# Reading the interface between a minibinder and CheD

A cysteine, preceded in its loop by a glycine and a serine, marks this site on the probable chemoreceptor glutamine deamidase CheD. The binder has 79 residues and three helices, and it lays helix 1 across that loop. All structures and effects on binding here come from computation, so they are presumably reasonable guesses, but none is a measurement.

Target sequence: MFPGYAQDFSDSGDIILHIGHYSIVDYSKERFRTKSRTIIYGLGSCIALIMFDDRNKMGGMSHILLPSSKRAKNIGFPHKYADLSVKCLTYELISKGAHLKNINAIIIGGSRIFDNMVFEIGRDNVKTVKKHLTKFNIKIVKEETGGSKGRTVIYEPFNNNLVLVKFTSEKDYCKL

Starting binder: SQQRDNLSALLFFAVQLGELLQYYEDERSRAQILRGLREFRDAMRRDAAAAGPDLVAEVRRAMAVKRRKGFDLSKINLN

Structure prediction before any mutation:
């Protein structure tokens, strides 16, 4: 198990996924009927990376902050970095029974919230995630990236891997 | 409420910028990140004035929780 496994839960049992953290949900075990949603509040330049194997009913999500680990003095939480998170989340899924050829990805975030150079980080995050997904031959089946608005993301693996996205300042979630 | 959502979003964005400040050491990048943090501070002050003291207290408590989960914004001098 890599550092940063999700440890924060809402009162209703939702997983709250902080920067550099990740979660894995095995939704094949209907007996326990865990209907935990995984939520990221306030995505700006960060990426929500979702990967799932729907055949083996395994879903994962990570909260990425930065494109590259190469300048990091201390890695800490590998899921902070796009280059490491794609690899680590893939390996965690496989270790729990997912098959690489079945894994699909959904990516959300990477917006430019400010009119300054920090917006480049969001664009670079998207590019790096896509680069590493391509290296693993993992297909992106849905994408909601870029723009200038923040997002809140809800992932429901048990519900056919449904992803709901709400722009900050708006009331309603939209299906992705 | 809309006011709570606005303050919460500003909090989460500020946490993101604070994390970036620990990562980027070059003067240009740090200056850009600090400008962004000042914009969040100014927006937060405007929204806090509109929100009233109860909601401001709630956001401050949320900031303390985020400190345990990430960067502590109180450690940065934004003036």
């Amino acid at each position: 198990m890599f550092p940063g496994y999700a440890q924060d839960f809402s009162d209703s049992g939702d997983i709250i996924l902080h920067i550099g953290h990740y979660s894995i949900v095995d939704y094949s075990k209907e007996r326990f009927r865990t209907k935990s949603r995984t939520i990221i509040y306030g995505l700006g330049s960060c990426i929500a990376l979702i990967m799932f194997d729907d055949r083996n009913k395994m879903g994962g999500m990570s909260h990425i902050l930065l494109p590259s680990s190469k300048r990091a003095k201390n890695i800490g939480f590998p899921h902070k970095y796009a280059d490491l998170s794609v690899k680590c989340l893939t390996y965690e899924l496989i270790s729990k029974g997912a098959h690489l050829k079945n894994i699909n990805a959904i990516i959300i975030g990477g917006s430019r919230i400010f009119d300054n150079m920090v917006f480049e980080i969001g664009r670079d995050n998207v590019k790096t995630v896509k680069k590493h997904l391509t290296k693993f031959n993992i297909k992106i089946v849905k994408e909601e990236t870029g723009g200038s608005k923040g997002r809140t993301v809800i992932y429901e693996p048990f519900n056919n891997n449904l992803v709901l996205v709400k722009f900050t300042s708006e009331k309603d979630y939209c299906k992705l | 409420s809309q006011q709570r959502d606005n303050l919460s979003a500003l909090l989460f964005f500020a946490v993101q910028l604070g994390e970036l400040l620990q990562y980027y050491e070059d003067e240009r990048s740090r200056a850009q990140i600090l400008r962004g943090l000042r914009e969040f501070r100014d927006a937060m002050r405007r929204d806090a004035a509109a929100a009233g003291p109860d909601l401001v207290a709630e956001v401050r408590r949320a900031m303390a929780v985020k400190r345990r989960k990430g960067f502590d914004l109180s450690k940065i001098n934004l003036n």

At the start, binder Gln16 meets target Cys46, binder Phe12 and Phe13 cover the target strand from Tyr41 to Leu43, and binder Glu19 pairs with target Lys80. Each variant is compared with its parent, the best design up to that point.

## The rim and the loop after helix 1

Would the binder bind better or worse with glutamate in place of Gln2 and valine in place of Lys66?

Result: Neither, predicted binding is similar, and the parent stays. At the tip of helix 1, Gln2 grazes target Ser169, whereas the glutamate lies against target Lys171. Position 66, in helix 3, has no lasting target contact with either side chain.

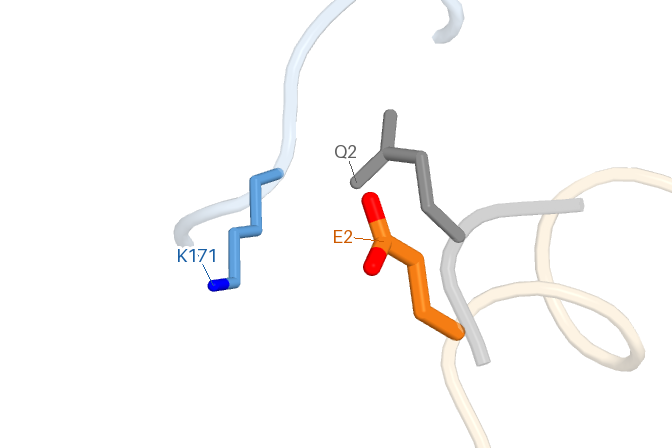
Glutamate in place of binder Gln2 near target Lys171, with the old binder laid onto the new pose, the old side chain gray, the new one orange and the target residue blue. Dashes in these pictures mark polar contacts in a single prediction; a bond that most other predictions lack is treated as absent in the text.

What's the binding verdict on asparagine in place of Glu39?

Result: Indifferent, with no real difference expected, so the change is dropped. This helix 2 position gives up its contact with target Phe114, which suggests that a glutamate against that ring contributes little.

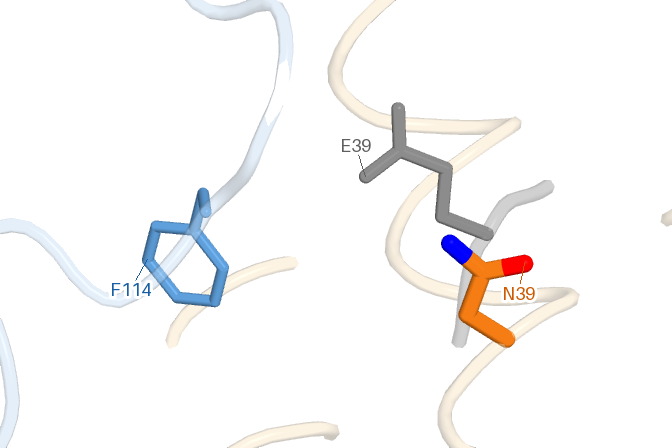
Asparagine in place of binder Glu39, with target Phe114.

Would isoleucine in place of Tyr24 leave the binder binding any differently from its parent?

Result: Yes, far more strongly by prediction, and this becomes the parent. In the loop after helix 1, the tyrosine rests on target Arg71 and Ile121, while isoleucine finds a hydrophobic partner in target Phe119. The pose shifts too, and binder Gln16 gains a hydrogen bond to the backbone of target Cys46. The benefit may owe more to this reseating than to isoleucine itself.

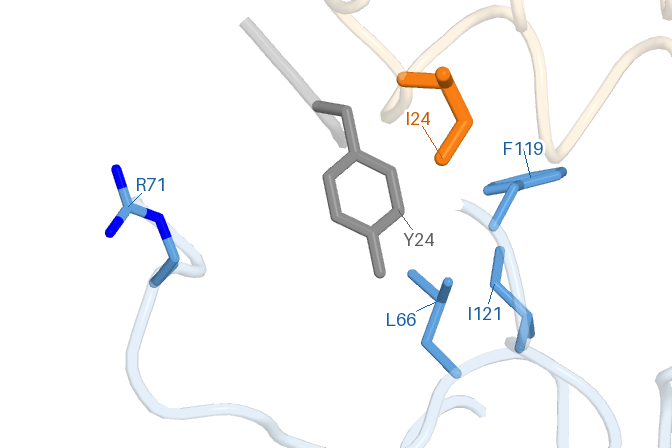
Isoleucine in place of binder Tyr24, with target Leu66, Arg71, Phe119 and Ile121.

## The cysteine loop and the neighboring strand

Would binding be better or worse with glutamate in place of Gln16?

Result: Neither, it is predicted to be similar, and Gln16 stays. From helix 1, glutamine hydrogen-bonds to the target backbone at Gly44 and Cys46. Glutamate bonds to the backbone at Gly44 and Ser45, and to the serine's side chain. Sheltering a charge from water may cost about what these bonds return.

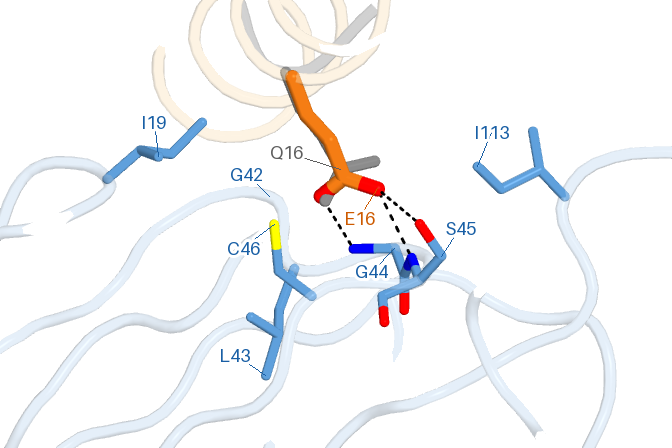
Glutamate in place of binder Gln16, with target Gly44, Ser45 and Cys46.

What's the verdict on isoleucine in place of Phe12 together with phenylalanine in place of Ile33?

Result: Unfavorable, with much weaker predicted binding, so the parent stands. In the parent, Phe12 in helix 1 covers target Ile16, His18 and Tyr41, and Ile33 in helix 2 just reaches target Phe114. The variant cannot be placed reliably on the target, so contacts cannot show which change is responsible.

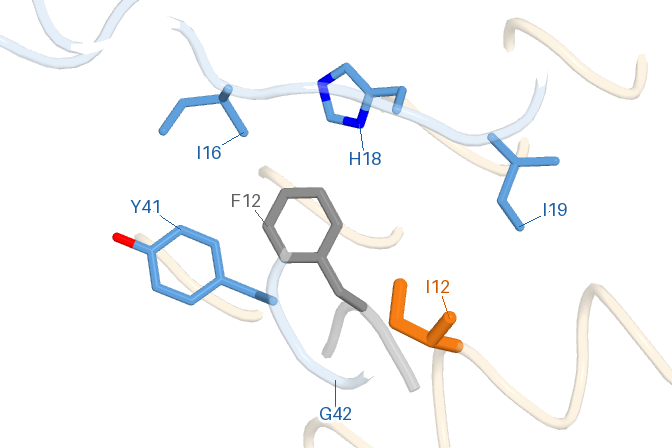
Isoleucine in place of binder Phe12, with target Ile16, His18 and Tyr41.

Would glycine in place of Phe12 and valine in place of Phe40 make the binder bind any differently?

Result: Yes, much more strongly as modelled, and both changes carry forward. Glycine gives up the ring's packing and only skims target Tyr41 and Gly42. Position 40, in helix 2, holds no steady contact before or after. Elsewhere, binder Met63, Val65 and Phe71 reach target Tyr41, His18 and Pro3, respectively. Removing bulk may let helix 3 approach, though neither change can be credited alone.

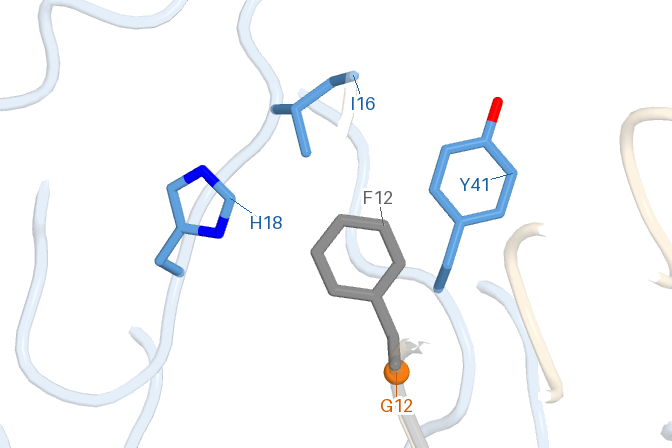
Glycine in place of binder Phe12, with target Ile16, His18 and Tyr41.

## Helix 3, the tail and the polar contacts

Would the binder do better or worse with glutamate in place of Gln2 and glutamine in place of Met63?

Result: Worse, by prediction, and neither is kept. Position 2 touches target Lys171 either way. In helix 3, position 63 trades packing against target Tyr41 for a backbone hydrogen bond to target His18, and contacts with target Asp8 and Pro3 disappear elsewhere. Losing the hydrophobic methionine is the likelier cause, since Glu2 appeared earlier in a neutral pair.

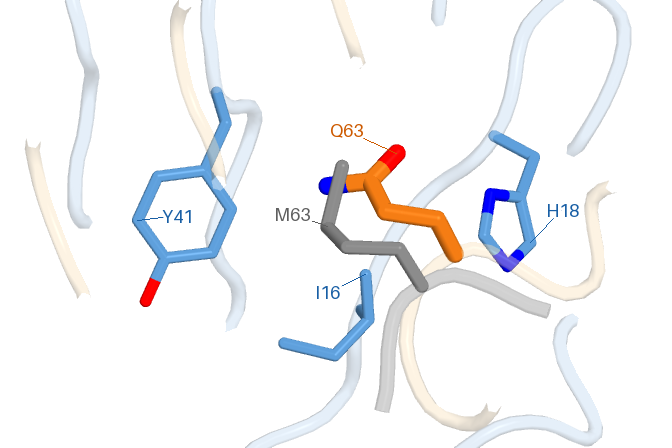
Glutamine in place of binder Met63, with target Ile16, His18 and Tyr41.

What's the binding verdict on alanine in place of Leu78?

Result: Indifferent, as computed binding hardly moves, and the parent remains. The shorter side chain in the binder's tail lets go of target Phe2, and binder Phe71 leaves target Pro3. These contacts at the start of the target chain seem dispensable.

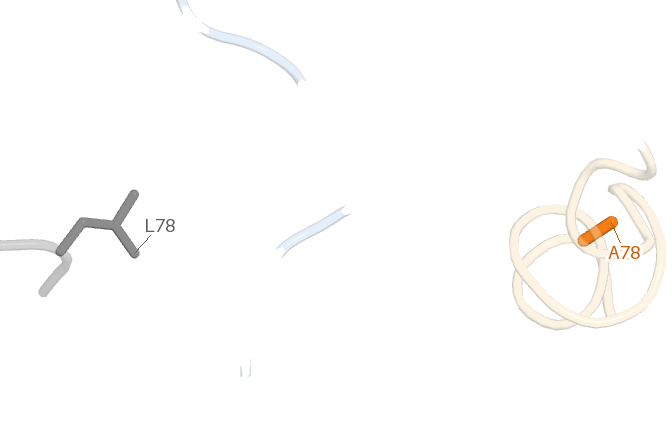
Alanine in place of binder Leu78, with the old binder laid onto the new pose.

Would glutamate in place of both Gln16 and Gln32 alter binding?

Result: Yes, it is predicted to be stronger, making this the parent. Glu16 again bonds to target Gly44 and Ser45. In helix 2, position 32 exchanges hydrogen bonds to the backbone of target Asn116 and Met117 for bonding to the Asn116 side chain, while binder Asp26 and Ser29 engage target Val118. Glu16 alone was neutral in an earlier parent, so the gain may depend on Glu32 or on the combined setting.

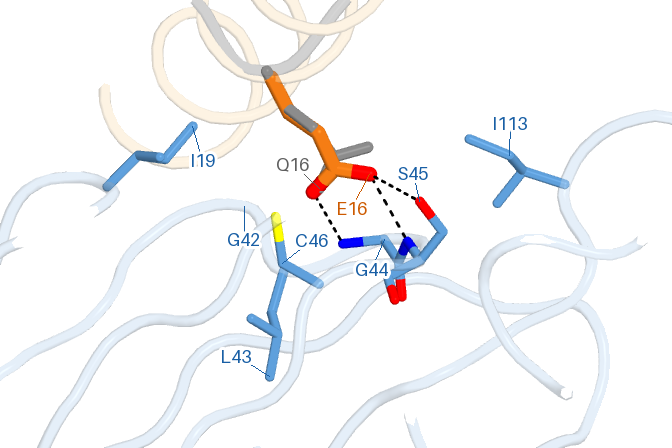
Glutamate in place of binder Gln16, with target Gly44, Ser45, Cys46 and Ile113.

Is binding better or worse with leucine in place of Ala62?

Result: Worse, the prediction says, so alanine stays. The small helix 3 residue sits against target Ser10, but leucine finds no stable partner. The salt bridge from binder Arg61 to target Asp11 also goes, as does the hydrogen bond from binder Asp5 to target Tyr173. The larger side chain may not fit this close approach.

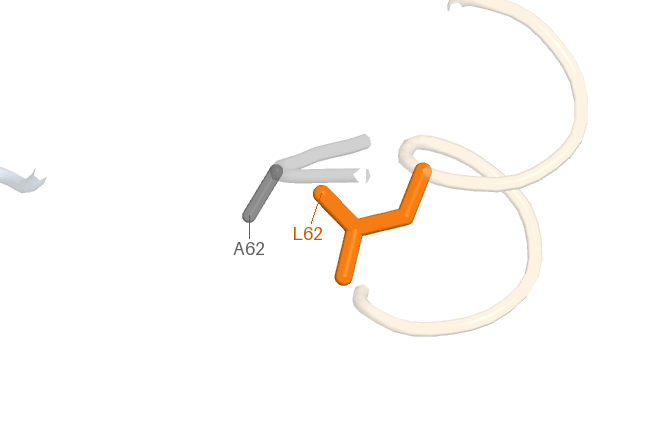
Leucine in place of binder Ala62, with the old binder laid onto the new pose.

## The aromatic contacts on the flanks

What's the verdict on methionine in place of Ser8 with tyrosine in place of Ile24?

Result: Favorable, with stronger binding expected, and both join the parent. In helix 1, methionine keeps serine's contact with target Tyr41 and offers the ring more nonpolar surface. The restored Tyr24 now lies on target Phe119, as isoleucine did, and binder Ile33 joins it. Tyrosine thus seems compatible with this pose, although the two changes' effects cannot be separated.

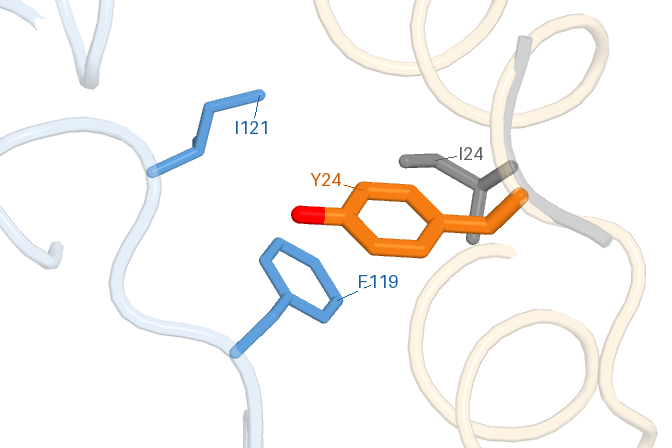
Tyrosine in place of binder Ile24, with target Phe119 and Ile121.

Would tyrosine in place of Val65 and methionine in place of Phe71 leave the binder binding any differently?

Result: Yes, more weakly as computed, and both are dropped. In helix 3, tyrosine presses on target Asp8 and His18, which valine only brushes, and binder Lys69 loses both partners, including its salt bridge to Asp8. In the following loop, Met71 keeps target His18 but loses target Ile19. Either displacing the lysine or removing the phenyl ring could explain the decline.

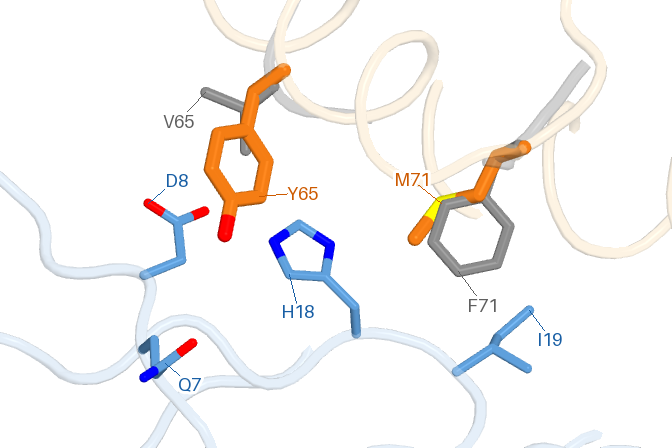
Tyrosine in place of binder Val65 and methionine in place of Phe71, with target Asp8, His18 and Ile19.

Would binding be better or worse with phenylalanine in place of Tyr23 and tryptophan in place of Val65?

Result: Far worse in the prediction, so the parent holds. Near the end of helix 1, Phe23 keeps target Leu66 but swaps target Ile121 for Ala72. Trp65 settles on target Asp8 and His18, and the salt bridges from binder Lys69 to target Asp8 and from binder Asp5 to target Lys166 are lost. A large ring at 65 again appears to crowd out Lys69, though it is not tested alone.

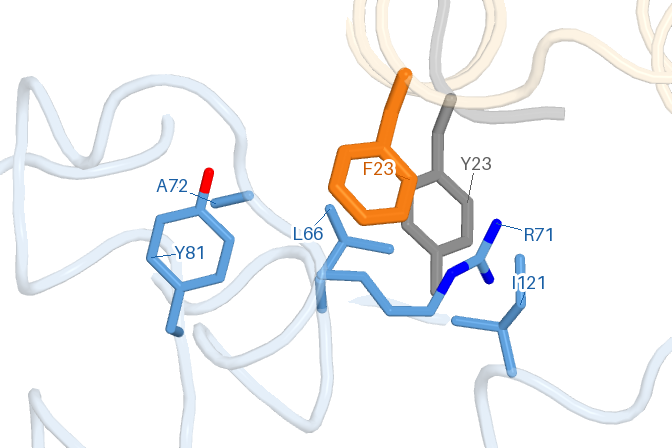
Phenylalanine in place of binder Tyr23, with target Leu66, Ala72 and Ile121.

## The faces of helices 1 and 2

What's the binding verdict on valine in place of Leu17 and methionine in place of Glu32?

Result: Unfavorable, with far weaker modelled binding, and neither is kept. Val17 still touches target Phe114, but Met32 abandons target Asn116 and Met117, and binder Asp5 loses its bonds to target Lys166 and Tyr173. Valine's poorer fit to a helix and the loss of a polar group at 32 are both plausible causes.

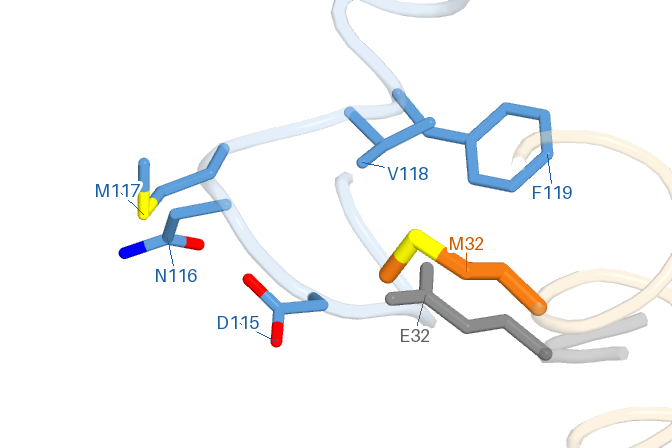
Methionine in place of binder Glu32, with target Asn116, Met117 and Val118.

Would glutamate in place of Arg4 and aspartate in place of Glu19 make any difference?

Result: Yes, binding is expected to be much weaker, and the parent stays. Both sit in helix 1. Glu4 loses arginine's hydrogen bond to target Tyr41. Asp19 keeps glutamate's charge but is apparently too short, losing the salt bridge to target Lys80 and scarcely reaching target Leu65. Binder Asp5 again loses its bonds, so the damage may have several sources.

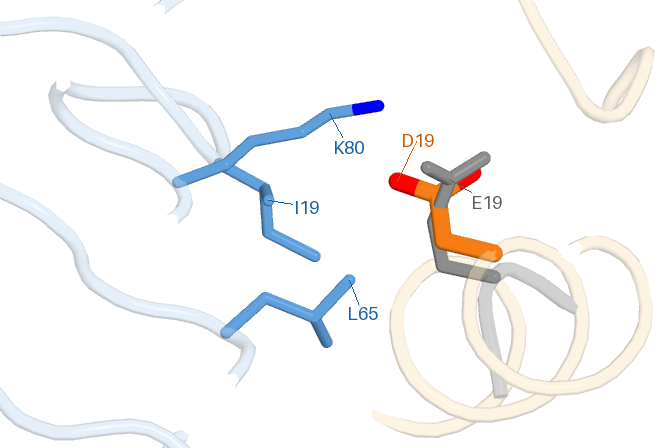
Aspartate in place of binder Glu19, with target Ile19, Leu65 and Lys80.

Would the binder bind better or worse with threonine in place of Phe13 and leucine in place of Val40?

Result: Much worse, as predicted binding falls sharply, and both are dropped. Phe13 fills a space lined by target Gly42, Leu43, Ile113, Gly150 and Thr168, whereas threonine only hydrogen-bonds to the Gly42 backbone. Leu40 makes fuller contact with target Phe114 than valine does. The lost aromatic packing is the likeliest explanation, though added bulk at 40 may contribute.

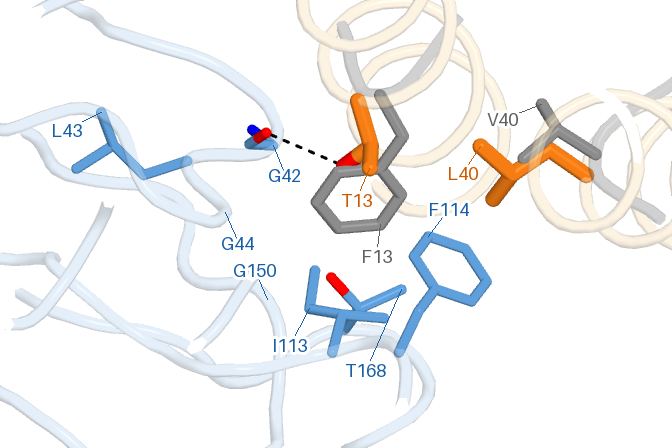
Threonine in place of binder Phe13 and leucine in place of Val40, with target Gly42, Leu43, Ile113 and Phe114.

What's the verdict on phenylalanine in place of Tyr24 with glutamine in place of Glu32?

Result: Indifferent, with essentially the same predicted binding, so the parent is retained. The ring at 24 moves from target Phe119 to Ile121, and Gln32 keeps target Asn116 while exchanging Met117 for Val118. Similar side chains seem able to find neighboring partners here, which argues against a strict need for charge at 32.

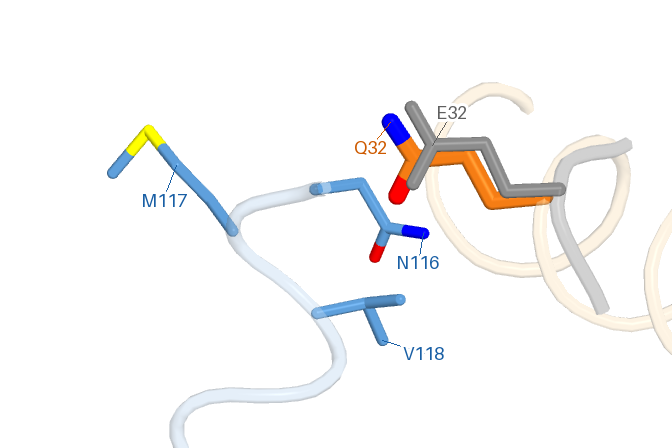
Glutamine in place of binder Glu32, with target Asn116, Met117 and Val118.

## The whole interface

The best design overall is the variant that introduces Met8 and restores Tyr24. It also carries Gly12, Glu16, Glu32 and Val40. Its interface is confidently modelled, and its predicted binding is far better than the starting binder's.

Final binder: SQQRDNLMALLGFAVELGELLQYYEDERSRAEILRGLREVRDAMRRDAAAAGPDLVAEVRRAMAVKRRKGFDLSKINLN

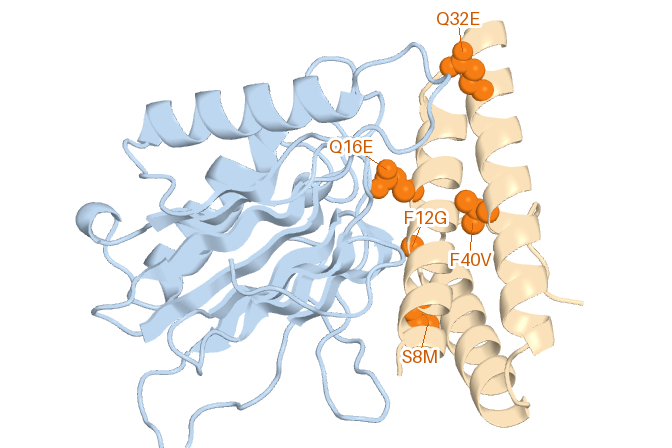
The final complex, with the target pale blue, the binder pale orange and the side chains that differ from the start as orange spheres.

The predictions favor a binder whose helix 1 carries the interface. It offers an aromatic ring at 13 to target Leu43 and Ile113, glutamate or glutamine at 16 to the cysteine loop, and an acid at 19 long enough to reach target Lys80. Binder Leu17, Leu20 and Tyr23 add hydrophobic packing, Arg4 and Met8 meet target Tyr41, and Asp5 bonds to target Lys166 and Tyr173.

Around that helix, they favor a hydrophobic or aromatic side chain at 24, a polar one at 32 beside target Asn116, and small residues at 12 and 40 together. They argue against leucine at 62 and, on the evidence of paired changes, against large rings at 65 that may separate binder Lys69 from target Asp8, methionine at 32, and shorter side chains at 13, 17 or 19.